Target, the head-tail adaptor protein from Micrococcaceae: MTDALHQVMVTAHVPTGATTPAPDGTPTKTRTRIDWGPCNFQPASSTEDRAGKHTVTGEYFISGPLDPRITAGSIITVAGNTYKVKAEPKHFASGILDHTEVNLLQQKG

Starting nanobody (VHH), numbered sequentially along the chain: QVKLEESGGGLVQAGGSLRLSCAASGRTFSIDLVGWFRQTPGKERELVAAIFLRSGMTHYADSVKGRFTISRDNAKSTVYLQMNSLKPEDTAVYYCAAASAGSGFAYWGPGTQVTVSS

Computed backbone of the complex, before any changes:
């Protein structure tokens, strides 16, 4: 299931810019849920390197319809697993082949 | 700075095949998308096919679906357009172009002529 997934609908939890207090009083960033897709989800290319003793796992790449609301602070859910957006998303908005590309890091626990 | 150079154009009979190559040099790590465009005199350039270099996702104009295949070799920084079952209406100058997020197709090759005789 962590191999490539094609034409999948995913959920993005995008920052609103607001915060709420957590139970310990720490400000917690508020996110709003949006549906995003259909997307193509795949492992990052570096996970195919067999030359290294340990490859970097848990890194993924996802692409879908253009949606500039998806930012570096977003959290993406794909097939029940949660991923943090790694680095700034790329938004292609030329009017032809418009789409959004996002690097992901799987969250542990 | 990214430089693009096409090759593989020429004269071919209808029903024939050609493979175009687009070699990229310079700061190629900044390129996310490569497209093949074509243009005939007096007409606007038309997108023929495109490929997203990381995902491998492809897009084709309706007029070429099933006949043309775009592919990439990221290790060689090269994108290919395999053109099969060529028709006289495919005659054009073919350009490869490259895009980064937020800039559109900003880098263009000089073009290569494809001529399909009936």

All structures and binding outcomes described here are computational predictions, and none has been measured.

## Step 1: Arg54Leu + Met57Ala + Ser103Gly

With Arg54Leu + Met57Ala + Ser103Gly, predicted affinity decreases. In the starting nanobody, Arg54 in CDR2 lies against target Phe61 and hydrogen bonds to target Asn103, while Met57 in CDR2 and Ser103 in CDR3 make no consistent contact. The variant cannot be placed reliably on the target. Leucine's inability to form that hydrogen bond is a plausible cause, though the substitutions are not separated. The starting design remains the parent sequence.

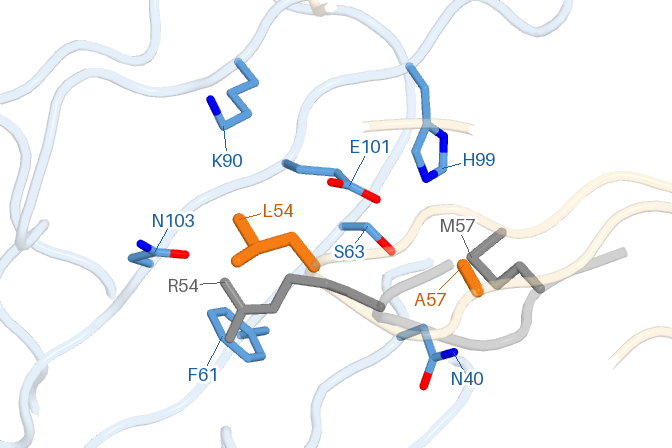
Arg54Leu + Met57Ala near target Asn40, Phe61 and Asn103, with old side chains in gray, new ones in orange and target residues in blue. In every panel, a dashed line is a polar contact in that particular model; only those that persist from model to model count as bonds in the text.

## Step 2: Asp32Arg

Asp32Arg gives a better predicted binder and becomes the parent sequence. Asp32 in CDR1 touches target Phe92 and forms a salt bridge with target Lys90, but it also sits near the negative charge of target Glu101. Arginine contacts that glutamate instead. The binding pose shifts, and binder Phe105 gains a contact with target Ile96. Relief of the repulsion, together with the new hydrophobic contact, probably outweighs the lost salt bridge.

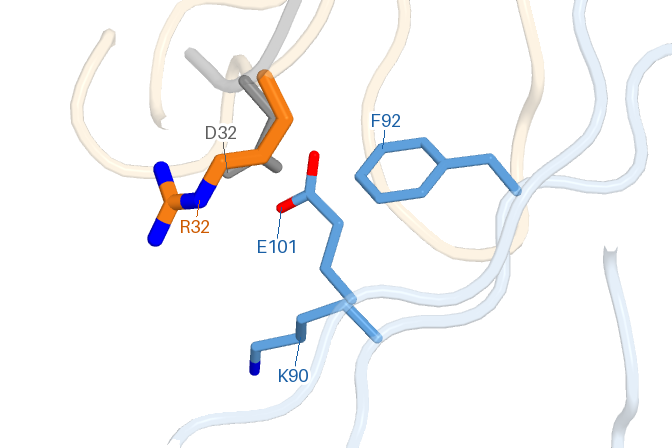
Asp32Arg with target Lys90, Phe92 and Glu101.

## Step 3: Ser55Thr + Ser103Gly

Ser55Thr + Ser103Gly lowers predicted affinity. Ser55 in CDR2 only grazes target Gln42 and Phe61, whereas threonine settles against target Asn40 and Phe61. Binder position 103 goes from no stable contact to a faint one with target Phe92. These contacts do not explain the loss; glycine may make CDR3 too flexible. The pair is dropped.

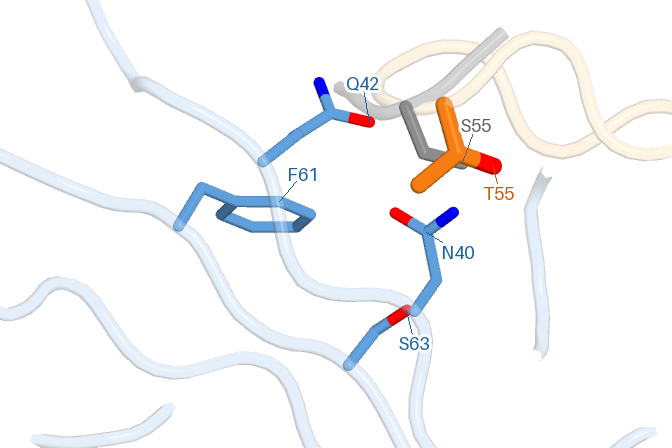
Ser55Thr with target Asn40, Gln42, Phe61 and Ser63.

## Step 4: Ser55Tyr + Met57Ile

Ser55Tyr + Met57Ile makes a much poorer predicted binder. In the parent sequence, Ser55 skims target Gln42 and Phe61, and Met57 now rests on target Asn40. No dependable pose emerges for the variant. A tyrosine ring may be too large here, or branched isoleucine may fit less easily than flexible methionine. Neither is kept.

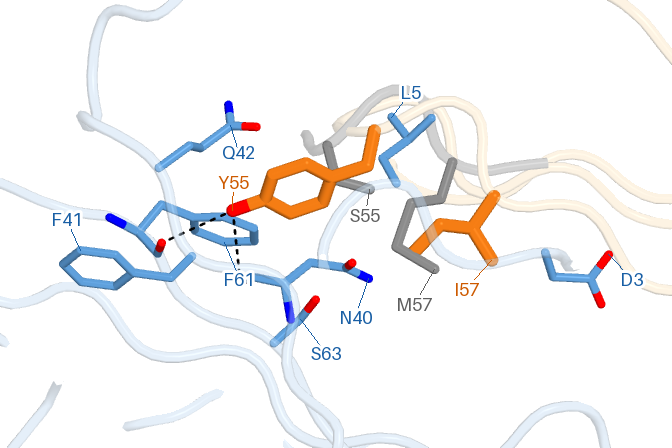
Ser55Tyr + Met57Ile near target Asn40, Gln42 and Phe61.

## Step 5: Phe52Asp

Under Phe52Asp, predicted affinity decreases sharply. Phe52 in CDR2 covers target Leu97 and His99, and with aspartate in its place the nanobody has no convincing position on the target. The substitution trades a broad nonpolar surface for a short, charged group that is probably costly to bury beside a leucine. The parent sequence is unchanged.

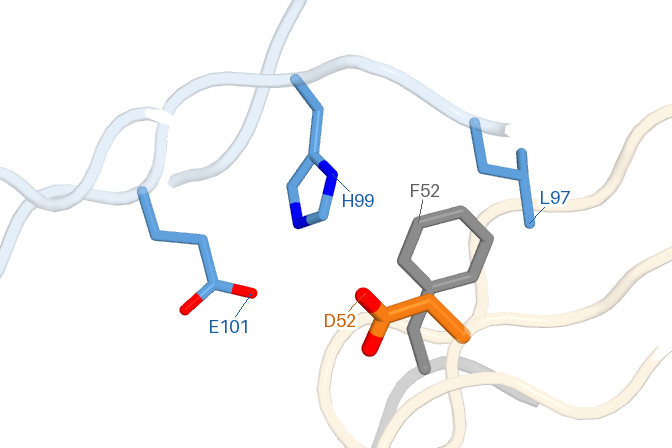
Phe52Asp with target Leu97, His99 and Glu101.

## Step 6: Arg54Gly + Ala101Tyr

Arg54Gly + Ala101Tyr brings a large decrease in predicted affinity. Glycine removes the side chain that reaches target Phe61 and Asn103, while tyrosine adds a bulky ring where Ala101 in CDR3 meets target Lys90. Either the lost contacts or crowding could explain why the variant has no well-defined pose. Both substitutions are discarded.

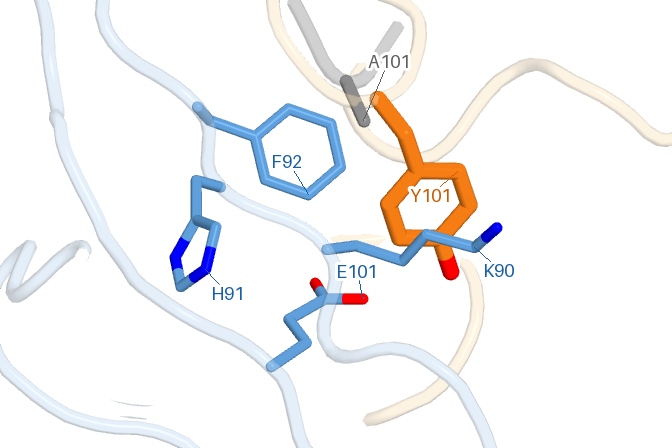
Ala101Tyr, laid onto the parent's pose, with target Lys90, His91, Phe92 and Glu101.

## Step 7: Arg32Ile + Ala101Asn + Gly104Asn

The Arg32Ile + Ala101Asn + Gly104Asn variant is a far poorer predicted binder and is set aside. In the parent sequence, Arg32 meets target Glu101, Ala101 meets target Lys90, and Gly104 in CDR3 brushes target Ser94. The variant's placement is too uncertain to assign contacts. Losing the positive charge near the glutamate may matter, as may adding polar bulk at the two small CDR3 residues.

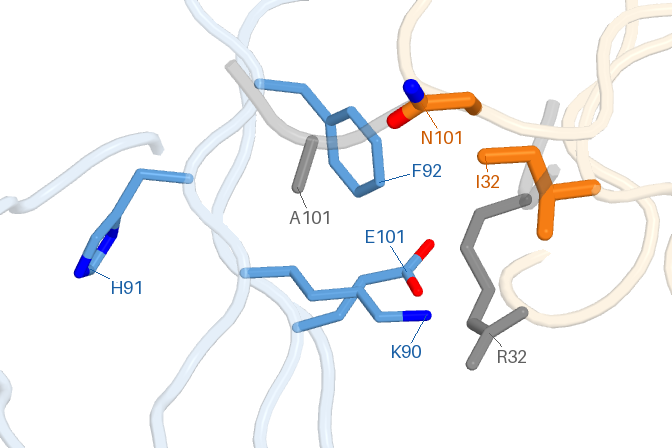
Arg32Ile + Ala101Asn with target Lys90, His91, Phe92 and Glu101.

## Step 8: Arg54His + Ser55Tyr + Gly104Leu

With Arg54His + Ser55Tyr + Gly104Leu, predicted affinity falls steeply, and the parent sequence stands. No reliable complex is modelled. Histidine may be too short to reproduce the contacts of Arg54 with target Phe61 and Asn103. The other substitutions add bulk where there was only light contact, at Ser55 near target Gln42 and Phe61 and at Gly104 near target Ser94. Tyr55 again accompanies a large loss, though not in isolation.

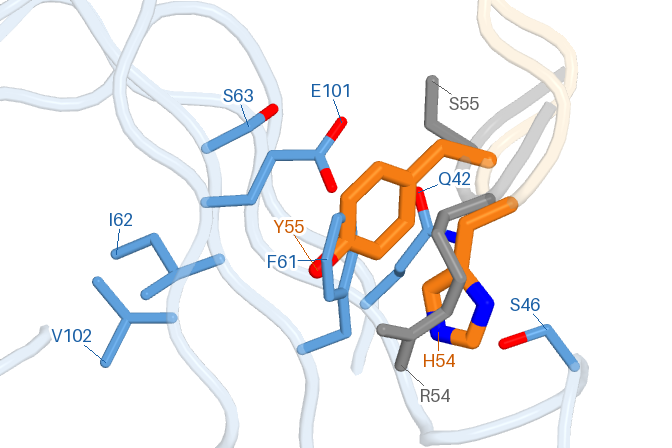
Arg54His + Ser55Tyr, laid onto the parent's pose, near target Gln42, Phe61 and Ser63.

## Step 9: Phe52Lys + Ala101Tyr

Phe52Lys + Ala101Tyr yields a much poorer predicted binder, with no trustworthy pose. Lysine puts a charge where Phe52 lies on target Leu97 and His99, and tyrosine replaces the alanine beside target Lys90. The result fits a dislike of either charge at binder position 52, but the tyrosine could also be responsible. Neither is carried forward.

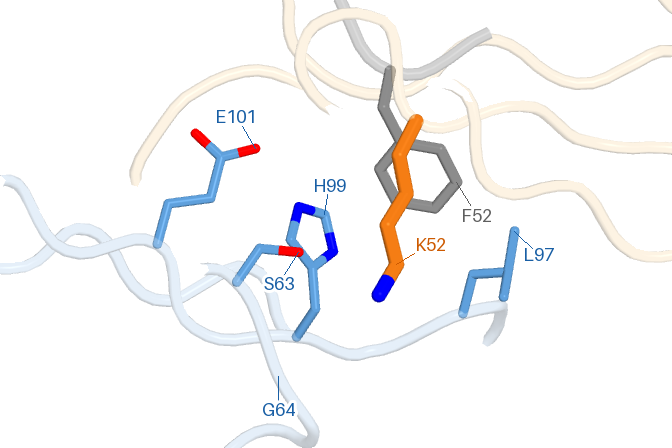
Phe52Lys near target Leu97, His99 and Glu101.

## Step 10: Phe52His

Phe52His greatly decreases predicted affinity and is not retained. Histidine keeps a flat ring at the position facing target Leu97 and His99, yet the variant cannot be positioned with confidence. Because histidine is smaller and more polar than phenylalanine, this suggests that the site needs hydrophobic surface more than it needs a ring.

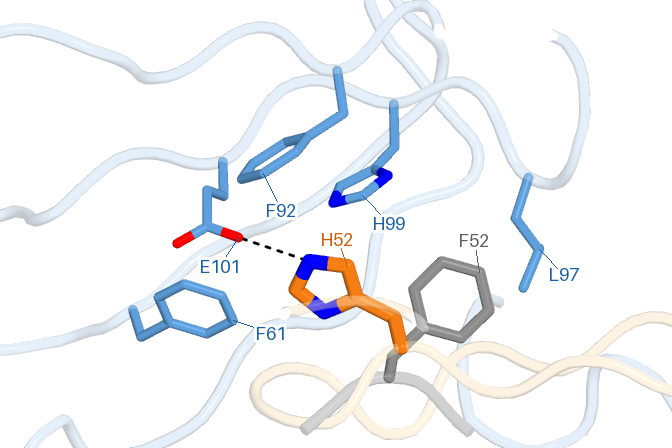
Phe52His near target Phe92, Leu97 and His99.

## Step 11: Arg32Asp + Met57Val

Arg32Asp + Met57Val is a poorer predicted binder than the parent sequence. Aspartate recovers the salt bridge to target Lys90 and the contact with target Phe92, along with the unfavorable closeness to target Glu101. Val57 keeps methionine's contact with target Asn40 and adds target His99, and binder Phe52 also reaches target Phe92. As in step 2, charge repulsion seems to count for more than these contacts, although valine may contribute. Arg32 and Met57 stay.

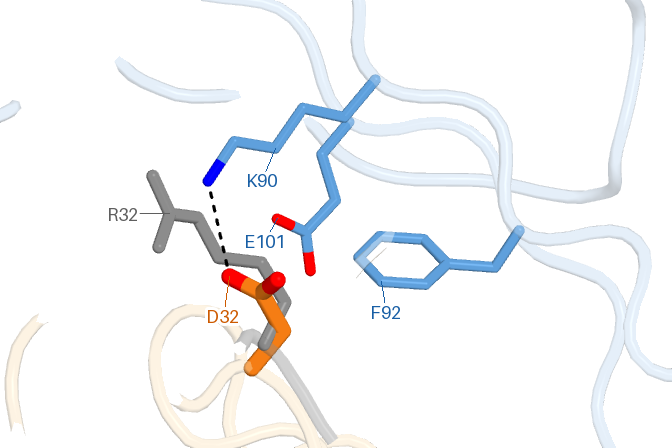
Arg32Asp with target Lys90, Phe92 and Glu101.

## Step 12: Ala50Ile + Ala101Phe

After Ala50Ile + Ala101Phe, predicted affinity is far lower. Ala50 in CDR2 just reaches target Leu97, and Ala101 sits against target Lys90. Enlarging both leaves no credible pose, so there may be little room for extra bulk even when it is hydrophobic. The parent sequence keeps both alanines.

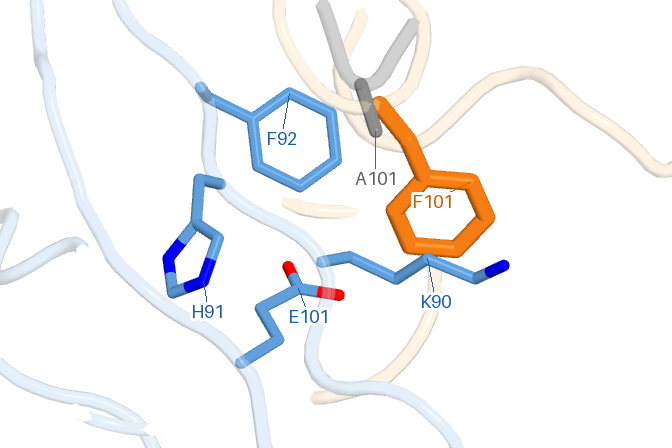
Ala101Phe, laid onto the parent's pose, with target Lys90, His91, Phe92 and Glu101.

## Step 13: Phe52Ile + Ser55Thr + Ala101Pro

With Phe52Ile + Ser55Thr + Ala101Pro, predicted affinity increases, and all three enter the parent sequence. Ile52 preserves the contacts with target Leu97 and His99, so an aliphatic side chain can serve here. Thr55 trades serine's glancing contacts for firmer ones with target His6 and Asn40. Pro101 keeps target Lys90 and adds target Phe92, and its compact ring may stiffen CDR3.

Elsewhere, binder Leu47 moves from target Leu97 to Ile96, binder Met57 moves from target Asn40 to His6 and Leu97, and binder Arg54 loses its hydrogen bond to target Asn103. No single substitution can be credited, and Ser55Thr was also part of the loss in step 3.

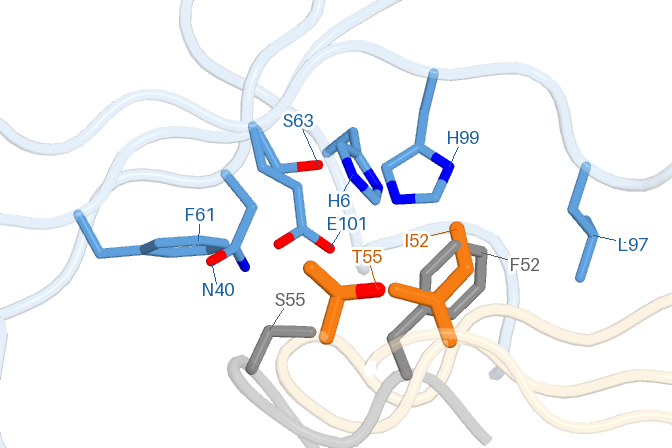
Phe52Ile + Ser55Thr near target His6, Asn40, Leu97 and His99.

## Step 14: Ala99Leu

Ala99Leu produces a much poorer predicted binder and is dropped. Ala99 in CDR3 touches target Phe92. Leucine keeps that contact and extends to target Ser94, but its neighbors lose theirs: binder Phe37 with target Ile96, binder Pro101 with target Lys90, and binder Phe105 with target Ser94. The larger side chain appears to wedge the surfaces apart.

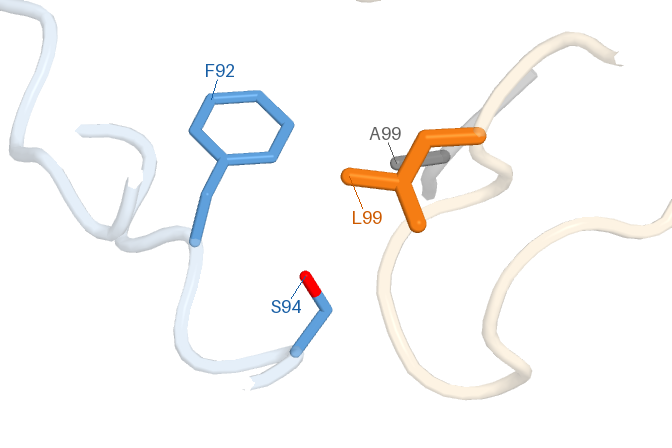
Ala99Leu with target Phe92 and Ser94.

## Step 15: Arg32Tyr

Arg32Tyr causes a large drop in predicted affinity. In the current parent sequence, Arg32 lies along target Phe92 and forms a salt bridge with target Glu101, despite the nearby positive charge of target Lys90. Tyrosine instead contacts target Phe92 and His99 and hydrogen bonds to target Ser94.

The pose shifts. Binder Leu33 gains target Ile96 and binder Arg54 regains its bond to target Asn103, while binder Phe37, Thr55 and Met57 lose target Ile96, Asn40 and His6, respectively. The new interactions apparently cannot replace the salt bridge and the earlier fit, so arginine stays.

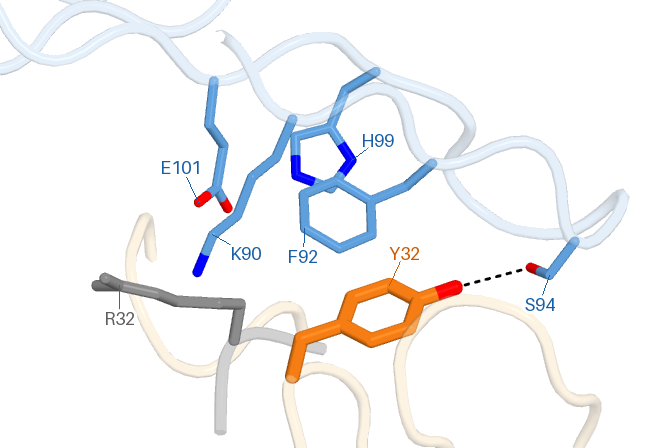
Arg32Tyr with target Lys90, Phe92, Ser94, His99 and Glu101.

## Step 16: Leu33Ile + Gly104Ser

Leu33Ile + Gly104Ser decreases predicted affinity. Leu33 in CDR1 contacts target Leu97, and isoleucine adds target Phe92 and His99. Binder Ala50 also closes onto target Leu97. Ser104, like glycine, only grazes target Ser94, but binder Phe105 loses its contact with that residue. This loss, or the removal of glycine's backbone freedom, may outweigh the gains. The parent sequence is unchanged.

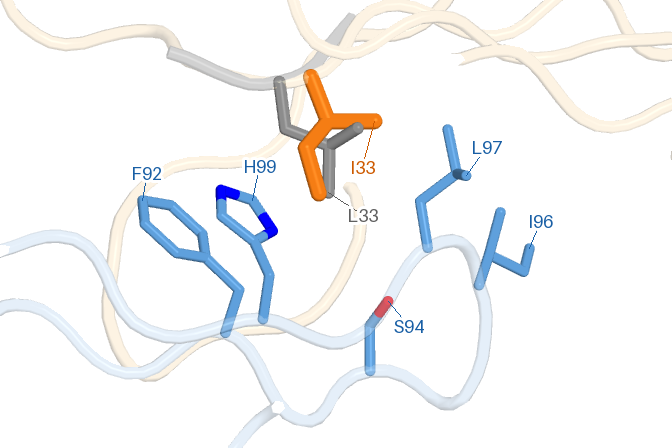
Leu33Ile near target Phe92, Leu97 and His99.

## Step 17: Met57Leu + Gly104Asp

Met57Leu + Gly104Asp gives a far poorer predicted binder and is not kept. Leu57 touches target His6 and Leu97 just as methionine does, and Asp104 remains at the fringe of target Ser94, so the contacts do not account for the result. A need for glycine at binder position 104 would fit steps 7, 8 and 16 as well, but none of these steps changes it alone.

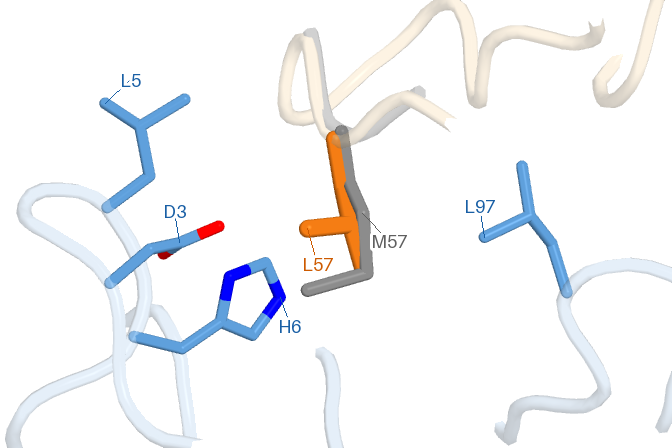
Met57Leu with target Asp3, Leu5, His6 and Leu97.

## Step 18: Pro101Trp + Phe105Asp

With Pro101Trp + Phe105Asp, predicted affinity decreases greatly. In CDR3 of the parent sequence, Pro101 fits against target Lys90 and Phe92, and Phe105 against target Ser94 and Ile96. The variant has no clear binding pose. Tryptophan may overfill the first site, and aspartate is a poor chemical partner for the isoleucine at the second. Both are discarded.

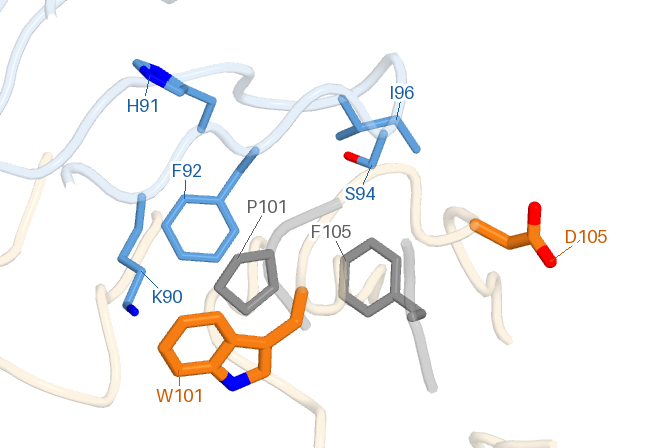
Pro101Trp + Phe105Asp near target Lys90, Phe92, Ser94 and Ile96.

## Step 19: Thr58Phe + Ser100Asp

Thr58Phe + Ser100Asp makes a better predicted binder, and both substitutions are carried forward. Before and after, position 58 in CDR2 has only marginal contact with target Leu97, as does position 100 in CDR3 with target Phe92. Binder Met57 loses its contacts with target His6 and Leu97. The contacts leave the gain unexplained; an effect on loop shape or overall charge is possible.

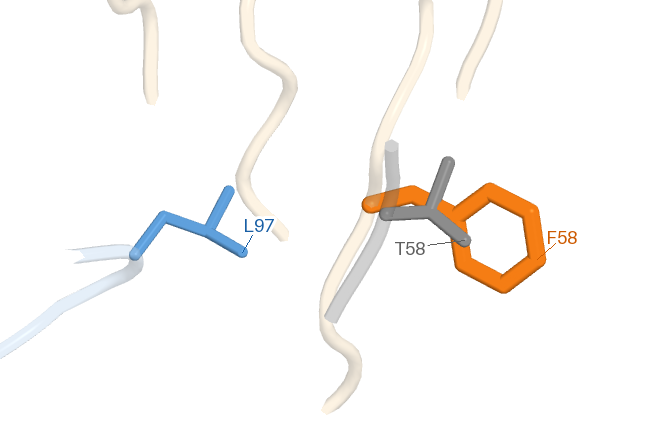
Thr58Phe with target Leu97.

## What the predictions favor

The best design overall is the one from step 19: QVKLEESGGGLVQAGGSLRLSCAASGRTFSIRLVGWFRQTPGKERELVAAIILRTGMFHYADSVKGRFTISRDNAKSTVYLQMNSLKPEDTAVYYCAAADPGSGFAYWGPGTQVTVSS

It carries Asp32Arg + Phe52Ile + Ser55Thr + Thr58Phe + Ser100Asp + Ala101Pro. It is a far better predicted binder than the starting nanobody, and its interface is modelled with moderate confidence.

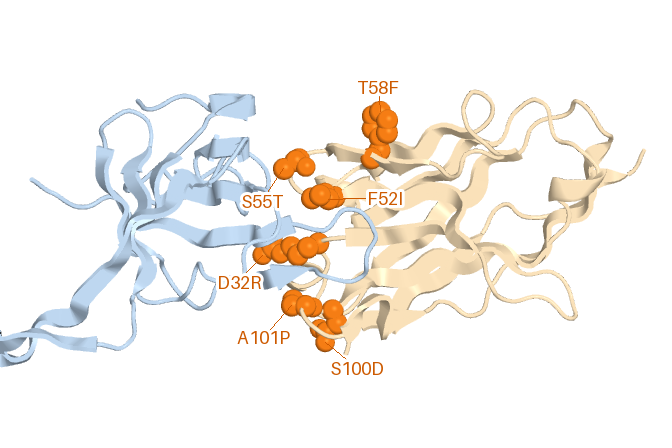
The final complex, with the target in pale blue, the binder in pale orange and the side chains that differ from the start as orange spheres.

The predictions favor a binder that covers target Phe92, Ile96, Leu97 and His99 with mostly nonpolar side chains. Binder Leu33 and Ile52 meet target Leu97 and His99, with binder His59 also on Leu97. Framework Phe37 and Leu47 join CDR3 Phe105 around target Ile96. Binder position 52 suits a hydrophobic residue, whether phenylalanine or isoleucine. Near target Lys90 and Phe92, compact residues such as binder Ala99 and Pro101 fare best, and binder Gly102 makes a backbone-to-backbone hydrogen bond with target His91.

Among the polar contacts, the clearest preference is for arginine at binder position 32, facing target Glu101. Binder Arg54 lies on target Phe61 and, in the final model, hydrogen bonds to target Gln42 and the backbone of target Ala44, while binder Thr55 meets target Asn40.

On the binder, the predictions disfavor polar or charged residues at 52, aspartate or tyrosine at 32, and extra bulk at 99. Evidence from combined substitutions also argues, less firmly, against aromatic rings at 55 or 101 and against replacing Arg54, Gly104 or Phe105. Added contacts alone are a poor guide to predicted affinity, especially when they displace those of neighboring residues.